FliS from Brockia lithotrophica belongs to a family of bacterial chaperones that escort flagellin before its export. The site considered here lies along its helices and a stretch near its N-terminus, and the binder was a nanobody. Nothing was measured in a lab: both the structures and the effect of each substitution were computed.

Target sequence: MAVGEPEYPRAAAQAYEVQRVYSAPPEELVLLLYEAGARHGRRAIAALERRNFEEAHLRIVKMQDVLDSLLAGLREDLPLGRELAALYRFYKDHLVAANVRKDPVRVREAVEFFEEMAATWREAVRRARSAQGAAAERSV

Starting nanobody: QVQLVESGGGLVRTGGSLRLSCAASGSILRRSIVKWYRQAPGLQREWIATIEPSGNTSYASSVEGRFTGSRENEETVYLYLNNLEPEDTAVYYCEVIHARLLQSYWGQGTQVTVSS

The two are predicted to dock like this:
Amino acid sequence: MAVGEPEYPRAAAQAYEVQRVYSAPPEELVLLLYEAGARHGRRAIAALERRNFEEAHLRIVKMQDVLDSLLAGLREDLPLGRELAALYRFYKDHLVAANVRKDPVRVREAVEFFEEMAATWREAVRRARSAQGAAAERSV
Amino acid sequence: QVQLVESGGGLVRTGGSLRLSCAASGSILRRSIVKWYRQAPGLQREWIATIEPSGNTSYASSVEGRFTGSRENEETVYLYLNNLEPEDTAVYYCEVIHARLLQSYWGQGTQVTVSS
């Protein structure tokens, strides 16, 4: 075990930090943004398969708008916030390339990112709410 | 669960070079942020480098110009340590941050020892 690193509280500390990286607790709003990004991406892929490049373009731009919304609420002065910002900017550039090339593989990679973030965020919020409920009961 | 392995440490003389490797199971590194840290005996863990998925890098002032992070394939991220000095002696760790994992994962570390 590395010196100064707690063995198991790190997972709990990271879940708590996920909640803190946004200015207010709009945990449900952040989740809805991830879900919207994934939905737009699936529709963009369907549009690309039909060679409807105008619809594909609009849907990919909406995925970028989701990333912009996520960036706008993010506390980048915190370590996890800085890392999330780097990921959001990477996928925004990824989607620009996908749109220029009409590349459904890159769009699918961004959809996977949104789906993974939604799942991770849902679990982190669930853990944090359970911890808050337990603490409230003990203080009664 | 993701398995994370650092390797490439060893004993070198002052002025020597080493290449550290960070490998992760599941082919997750291509879309991950990789950060390098080191911890010398009795000191706090020190951040030293960040390698973003884009390939962009940043470094602590203590190592800038001597250490270089690199993505050479999808399964491994490297840290090249050049012009090593005795104060670089430490256990070196990589940390991987990916959406699926959103938690930090650390390996056992790899020992770097720089002799005078």
């Amino acid at each position: 075990m590395a010196v100064g690193e707690p063995e198991y509280p790190r997972a709990a500390a990271q879940a708590y930090e996920v909640q803190r990286v946004y200015s207010a607790p709009p945990e449900e709003l952040v989740l809805l943004l991830y879900e919207a990004g994934a939905r737009h991406g699936r529709r963009a892929i369907a549009a690309l398969e039909r060679r409807n490049f105008e619809e594909a373009h609009l849907r990919i731009v909406k995925m970028q708008d989701v990333l912009d919304s996520l960036l706008a609420g993010l506390r980048e002065d915190l370590p996890l916030g800085r890392e999330l910002a780097a990921l959001y900017r990477f996928y925004k550039d990824h989607l620009v390339a996908a749109n220029v090339r009409k590349d459904p593989v890159r769009v699918r990679e961004a959809v996977e990112f949104f789906e993974e973030m939604a799942a991770t965020w849902r679990e982190a919020v669930r853990r944090a709410r359970s911890a808050q409920g337990a603490a409230a009961e003990r203080s009664v | 669960q993701v398995q994370l392995v650092e390797s490439g440490g060893g004993l070198v003389r002052t002025g020597g070079s080493l290449r550290l490797s960070c490998a992760a199971s599941g082919s997750i590194l291509r879309r991950s942020i990789v950060k390098w840290y080191r911890q010398a005996p009795g000191l706090q863990r020190e951040w030293i480098a960040t390698i973003e998925p884009s390939g962009n890098t940043s470094y602590a002032s203590s190592v800038e110009g001597r250490f270089t992070g690199s993505r050479e394939n999808e399964e491994t991220v490297y840290l090249y340590l050049n012009n090593l000095e005795p104060e670089d002696t430490a256990v070196y760790y990589c940390e991987v941050i990916h959406a699926r994992l959103l938690q930090s994962y650390w390996g056992q570390g790899t020992q770097v020892t720089v002799s005078s």

Residues are numbered sequentially along each chain, not by an antibody scheme. At the start, the nanobody's first binding loop, CDR1, lay against the target helix carrying Glu83, Leu87 and Phe90, while CDR3 reached target Phe113, Met117 and Thr120. Each variant was made from the best design so far and compared with it.

The first substitution, p.Ser104Val, replaced a CDR3 serine that hydrogen-bonded to target Gln14. Predicted binding was essentially unchanged, and the starting design stayed. The nanobody shifted, resting the valine against target Arg10 and losing contacts with Gln14, perhaps an even trade.

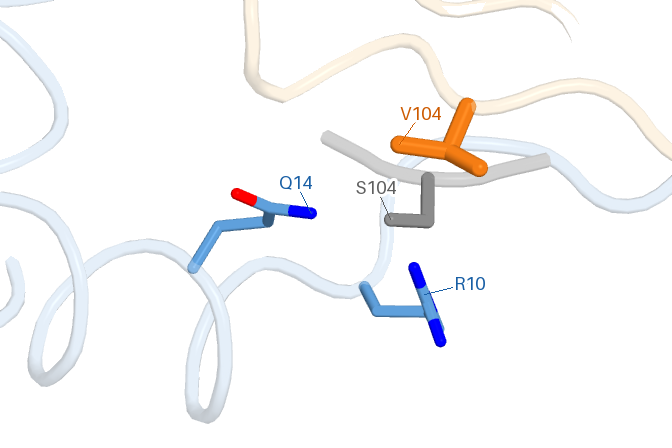
The p.Ser104Val substitution, with the old side chain in gray, the new one in orange, and target Arg10 and Gln14 in blue. Only one of the repeated predictions is pictured each time, with dashes for its possible hydrogen bonds; the text goes by what most predictions agree on, which may be fewer bonds.

Next, p.Ala99Pro and p.Leu102Ala were combined in CDR3. Ala99 had sat against target Phe113, Glu116 and Met117, its backbone hydrogen-bonded to Thr120, while Leu102 touched target Val18, Met117 and Thr120. Predicted affinity fell. In a shifted pose, proline lacked that hydrogen bond, and Ala102 made only a backbone bond to target Gln14. Either substitution could have been responsible.

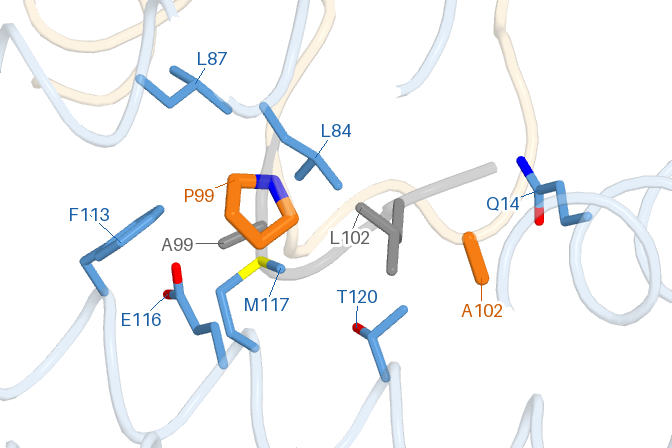
Substitutions p.Ala99Pro and p.Leu102Ala, with target Gln14, Phe113, Met117 and Thr120.

In CDR1, p.Ile33Tyr changed a residue nestled against target Glu83, Ala86 and Leu87. It was predicted to be severely damaging. The nanobody could no longer be placed reliably, possibly because the aromatic ring was too bulky to sit against the helix.

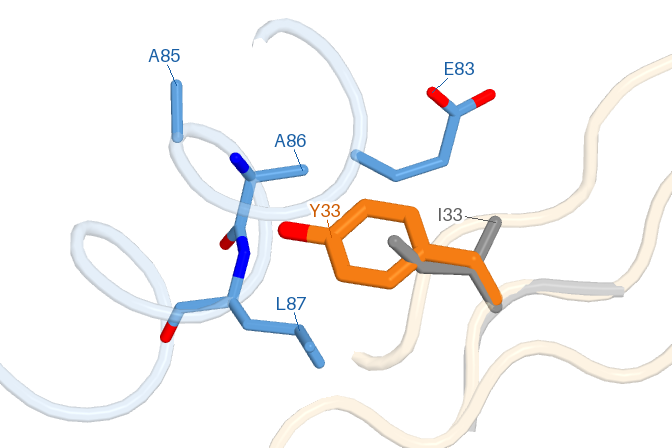
The p.Ile33Tyr variant overlaid on the earlier pose, with target Glu83, Ala86 and Leu87.

Nearby, p.Arg30Ser replaced an arginine that formed a salt bridge with target Glu109. Predicted binding improved, making this the best design so far. Serine only grazed target Phe90, but the nanobody moved: its Glu95 paired with target Arg10, and its Leu101 and Leu102 made backbone hydrogen bonds to target Gln14. These gains may have outweighed the lost bridge and some lost CDR3 packing.

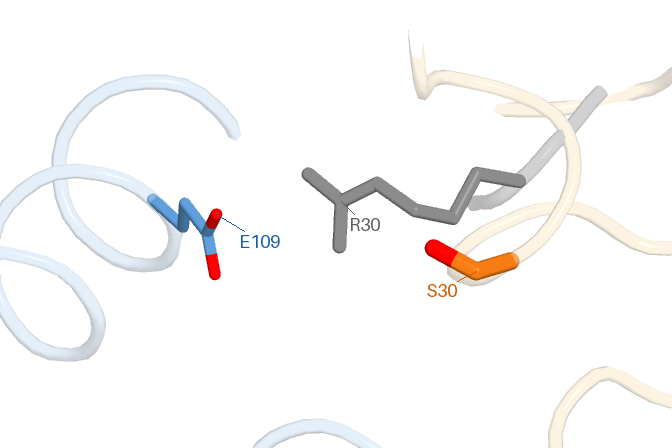
The p.Arg30Ser substitution, with target Glu109.

The next variant paired p.Ser30Asp with p.Pro53His in CDR2. Both old residues met target Phe90, the serine faintly and the proline more fully. Predicted affinity fell sharply, and no dependable pose emerged. Aspartate may have been repelled by target Glu109, or histidine may have fitted poorly against Phe90.

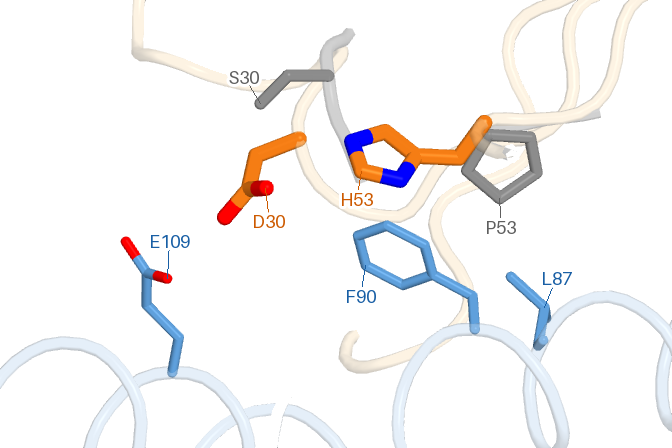
The p.Ser30Asp and p.Pro53His variant overlaid on the earlier pose, with target Leu87, Phe90 and Glu109.

In CDR3, p.Glu95Ser and p.Arg100Leu replaced the salt-bridge partner of target Arg10 and an arginine that brushed target Thr120. The pair was expected to hurt badly. The binding geometry became uncertain, so loss of the salt bridge is only one possible cause.

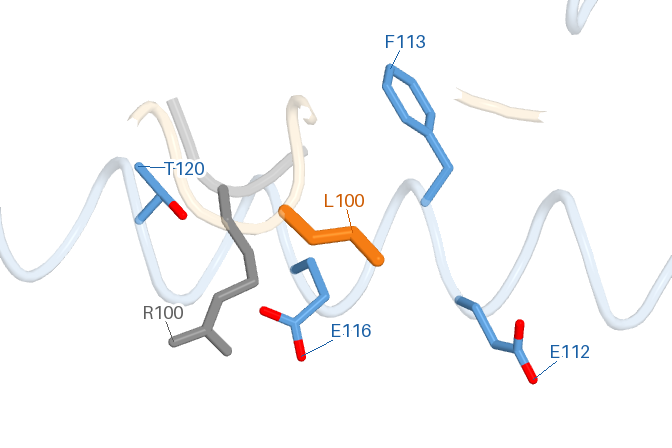
The p.Arg100Leu substitution, with target Glu112, Glu116 and Thr120.

Then p.Ile33Tyr was tried in the Ser30 design, where the isoleucine contacted target Glu83 and Leu87. Predicted binding was greatly reduced, again without a trustworthy pose. The nanobody's new orientation had apparently made no room for tyrosine.

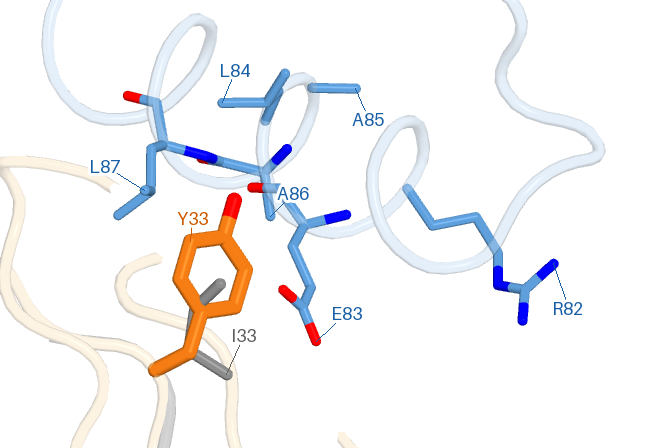
The p.Ile33Tyr variant overlaid on the preceding design's pose, with target Glu83, Ala86 and Leu87.

With p.Leu102Arg, a charged side chain replaced a leucine that now lay against target Ala11, Glu123 and Ala124 and made a backbone bond to Gln14. It was predicted to be tolerated, but was not kept. The pose shifted, and arginine only skimmed target Thr120 and the N-terminal stretch. The contacts do not explain why the lost packing cost so little.

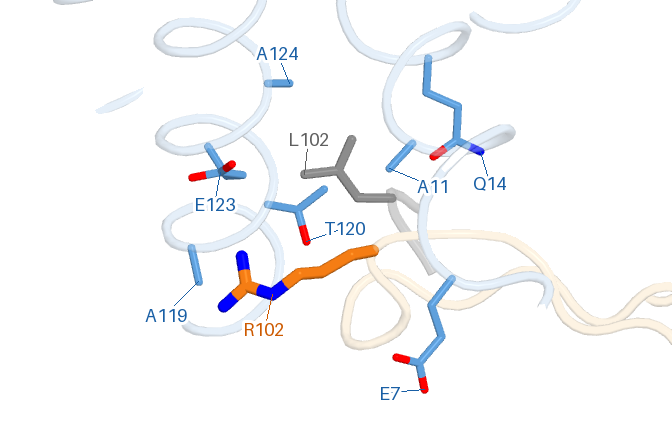
The p.Leu102Arg substitution, with target Ala11, Gln14, Thr120 and Glu123.

In CDR2, p.Ser54Arg lengthened a residue that scarcely reached target Phe90. Predicted affinity rose, and the substitution was carried forward. Arginine formed a salt bridge with target Asp93 and lay along Arg89 and Phe90. Its long stem and charged tip probably supplied enough packing and attraction to offset the like charge of Arg89.

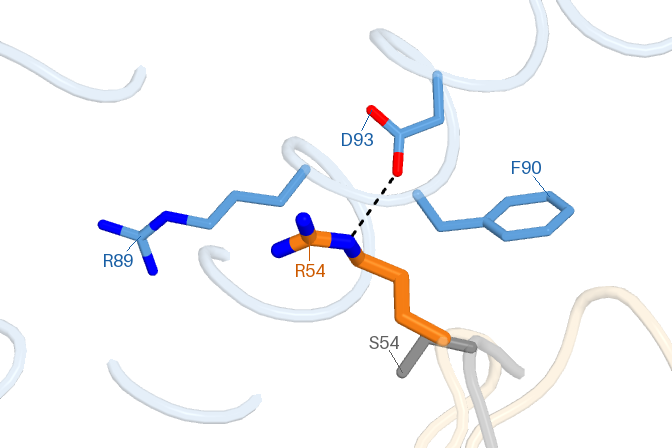
The p.Ser54Arg substitution, with target Arg89, Phe90 and Asp93.

Back in CDR1, p.Ile33Thr put a smaller, polar residue where isoleucine met target Glu83, Ala86 and Leu87. It was predicted to be highly damaging, and the complex could not be modelled with confidence. Together with the tyrosine results, this suggests that the spot needs both the size and the nonpolar surface of isoleucine.

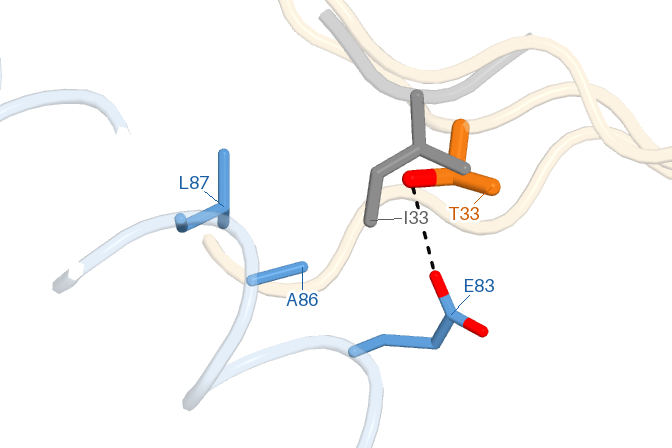
The p.Ile33Thr substitution, with target Glu83, Ala86 and Leu87.

Another variant combined p.Ala99Trp and p.Leu102Ser. Ala99 still touched target Phe113, Glu116 and Met117 and bonded to Thr120, while Leu102 contacted target Ala11, Gln14 and Thr120. Predicted binding was reduced. Tryptophan leaned on target Met117 and Thr120 without the backbone bond, and serine made only glancing contacts. Crowding at one position or lost packing at the other could account for this.

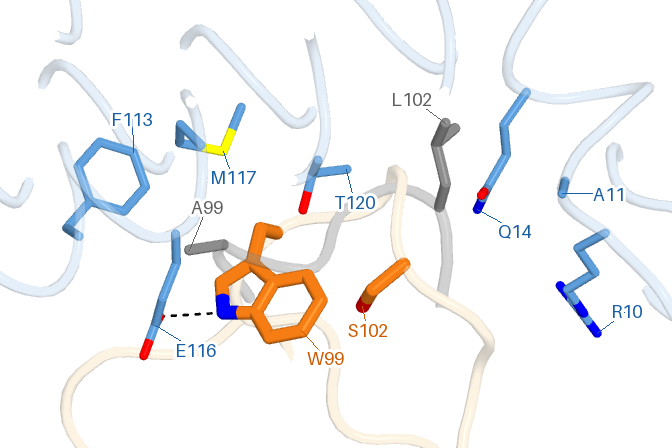
Substitutions p.Ala99Trp and p.Leu102Ser, with target Gln14, Phe113, Met117 and Thr120.

On its own, p.Ala99Gly removed the methyl group facing target Phe113, Glu116 and Met117. This was expected to help, and the variant became the best design so far. Glycine kept the backbone bond to target Thr120, while the nanobody's His98 gained a hydrogen bond to target Glu116. A smaller, more flexible residue may have let the loop settle against the helix.

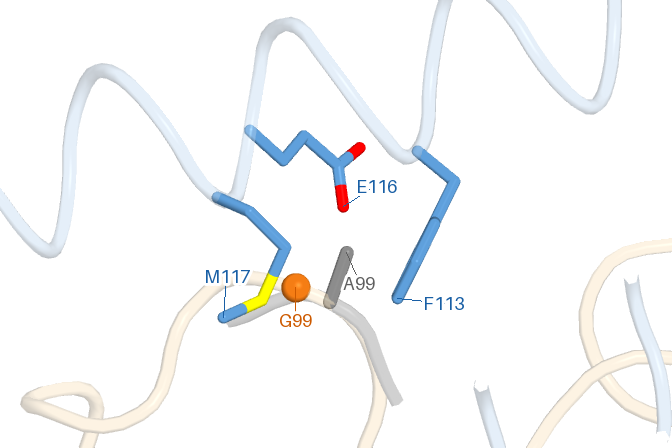
The p.Ala99Gly substitution, with target Phe113, Glu116 and Met117.

Next came p.His98Thr with p.Leu102Phe. The histidine had hydrogen-bonded to target Tyr91 and Glu116 and touched Phe113, whereas the leucine by now rested only on target Glu123. The pair was predicted to be advantageous and was kept. Threonine made little contact, but phenylalanine fitted between target Ala13, Gln14, Ala15 and Val18 on one side and Thr120, Glu123, Ala124 and Arg127 on the other. The nanobody's Arg31 also regained a salt bridge with target Glu112. The ring's broad packing is a plausible contributor, though neither substitution was tested alone.

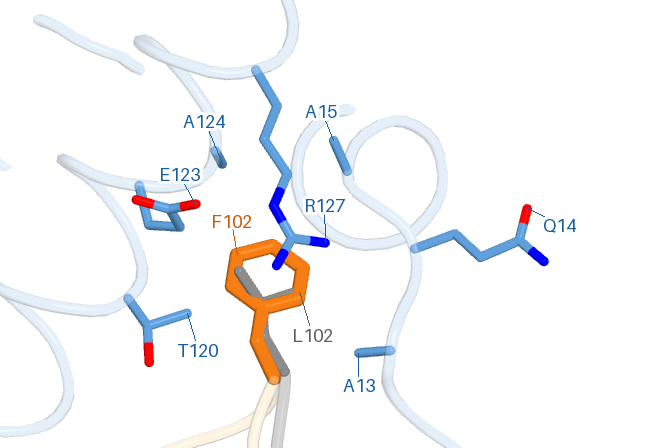
The p.Leu102Phe substitution, with target Ala13, Gln14, Thr120, Glu123 and Arg127.

The substitution p.Arg31Glu reversed the charge of a CDR1 residue that lay against target Phe90, hydrogen-bonded to Tyr91 and formed salt bridges with Glu109 and Glu112. Predicted affinity fell steeply. Glutamate barely reached target Phe90 and Arg106, and the displaced nanobody lost hydrogen bonds from both CDR1 and CDR3. The acidic patch that suited arginine probably repelled it.

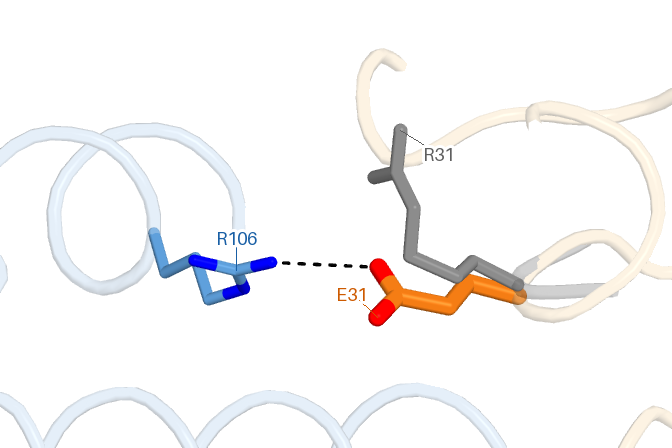
The p.Arg31Glu substitution, with the old binder overlaid on the new pose and target Arg106 shown.

With p.Ser104Phe, a ring replaced a serine that lightly touched target Arg10, Ala11 and Ala12. Predicted binding was about the same, so serine stayed. Phenylalanine lay against target Arg10 and Ala11, but as with valine, packing on this loop seemed to add little.

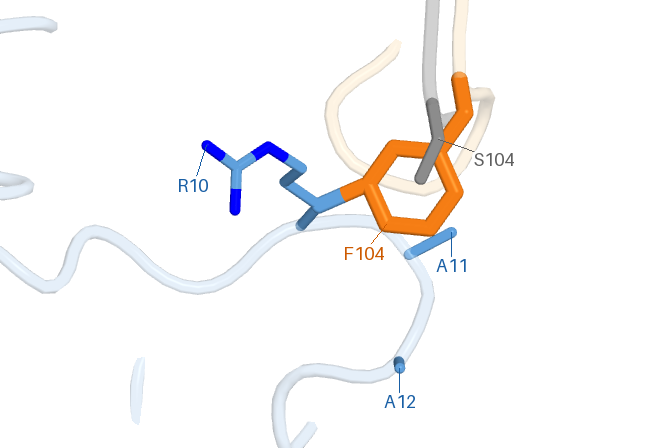
The p.Ser104Phe substitution, with target Arg10, Ala11 and Ala12.

The pair p.Thr98Val and p.Gly99Ala changed a threonine that grazed target Leu87 and Glu116 and a glycine whose backbone bonded to target Glu116 and Thr120. Predicted binding was strongly reduced. Valine only brushed target Leu87, and alanine met target Phe113 and Met117, but the pose shifted. Both backbone bonds vanished, along with the bridge from nanobody Arg31 to target Glu112. The restored methyl may have pushed the loop away, although valine could share the blame.

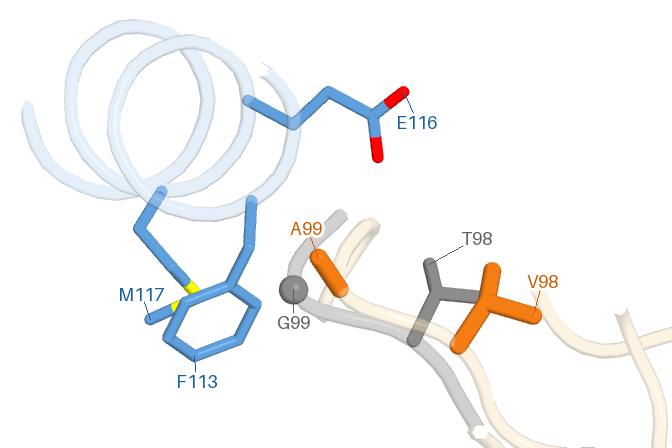
Substitutions p.Thr98Val and p.Gly99Ala, with target Phe113, Glu116 and Met117.

The best design overall carried p.Arg30Ser, p.Ser54Arg, p.His98Thr, p.Ala99Gly and p.Leu102Phe. Its predicted binding was far better than the starting nanobody's, and its interface was modelled with confidence.

Final nanobody: QVQLVESGGGLVRTGGSLRLSCAASGSILSRSIVKWYRQAPGLQREWIATIEPRGNTSYASSVEGRFTGSRENEETVYLYLNNLEPEDTAVYYCEVITGRLFQSYWGQGTQVTVSS

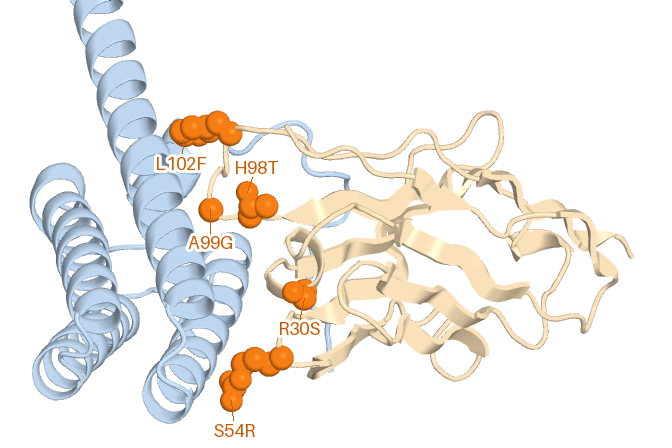
The final complex, with the target in pale blue, the binder in pale orange, and side chains that differ from the start as orange spheres.

For this target, the predictions favored positive side chains facing its acidic helices: binder Arg31 for target Glu109 and Glu112, and binder Arg54 for target Asp93, both also lying against Phe90. They favored a medium-sized hydrophobic residue, isoleucine, at binder position 33, and serine over arginine at 30, so not every salt bridge was worth keeping. In CDR3 they favored glycine at 99, with its backbone bonded to the helix, and threonine at 98 together with phenylalanine at 102, whose ring spanned two parts of the target.

The predictions argued against tyrosine or threonine at binder position 33 and a negative charge at 31. Larger residues at 99, small ones at 102, and changes to binder Pro53, Glu95 or Arg100 also fared poorly, though only in paired substitutions. Extra hydrophobic bulk at binder position 104 brought no predicted benefit.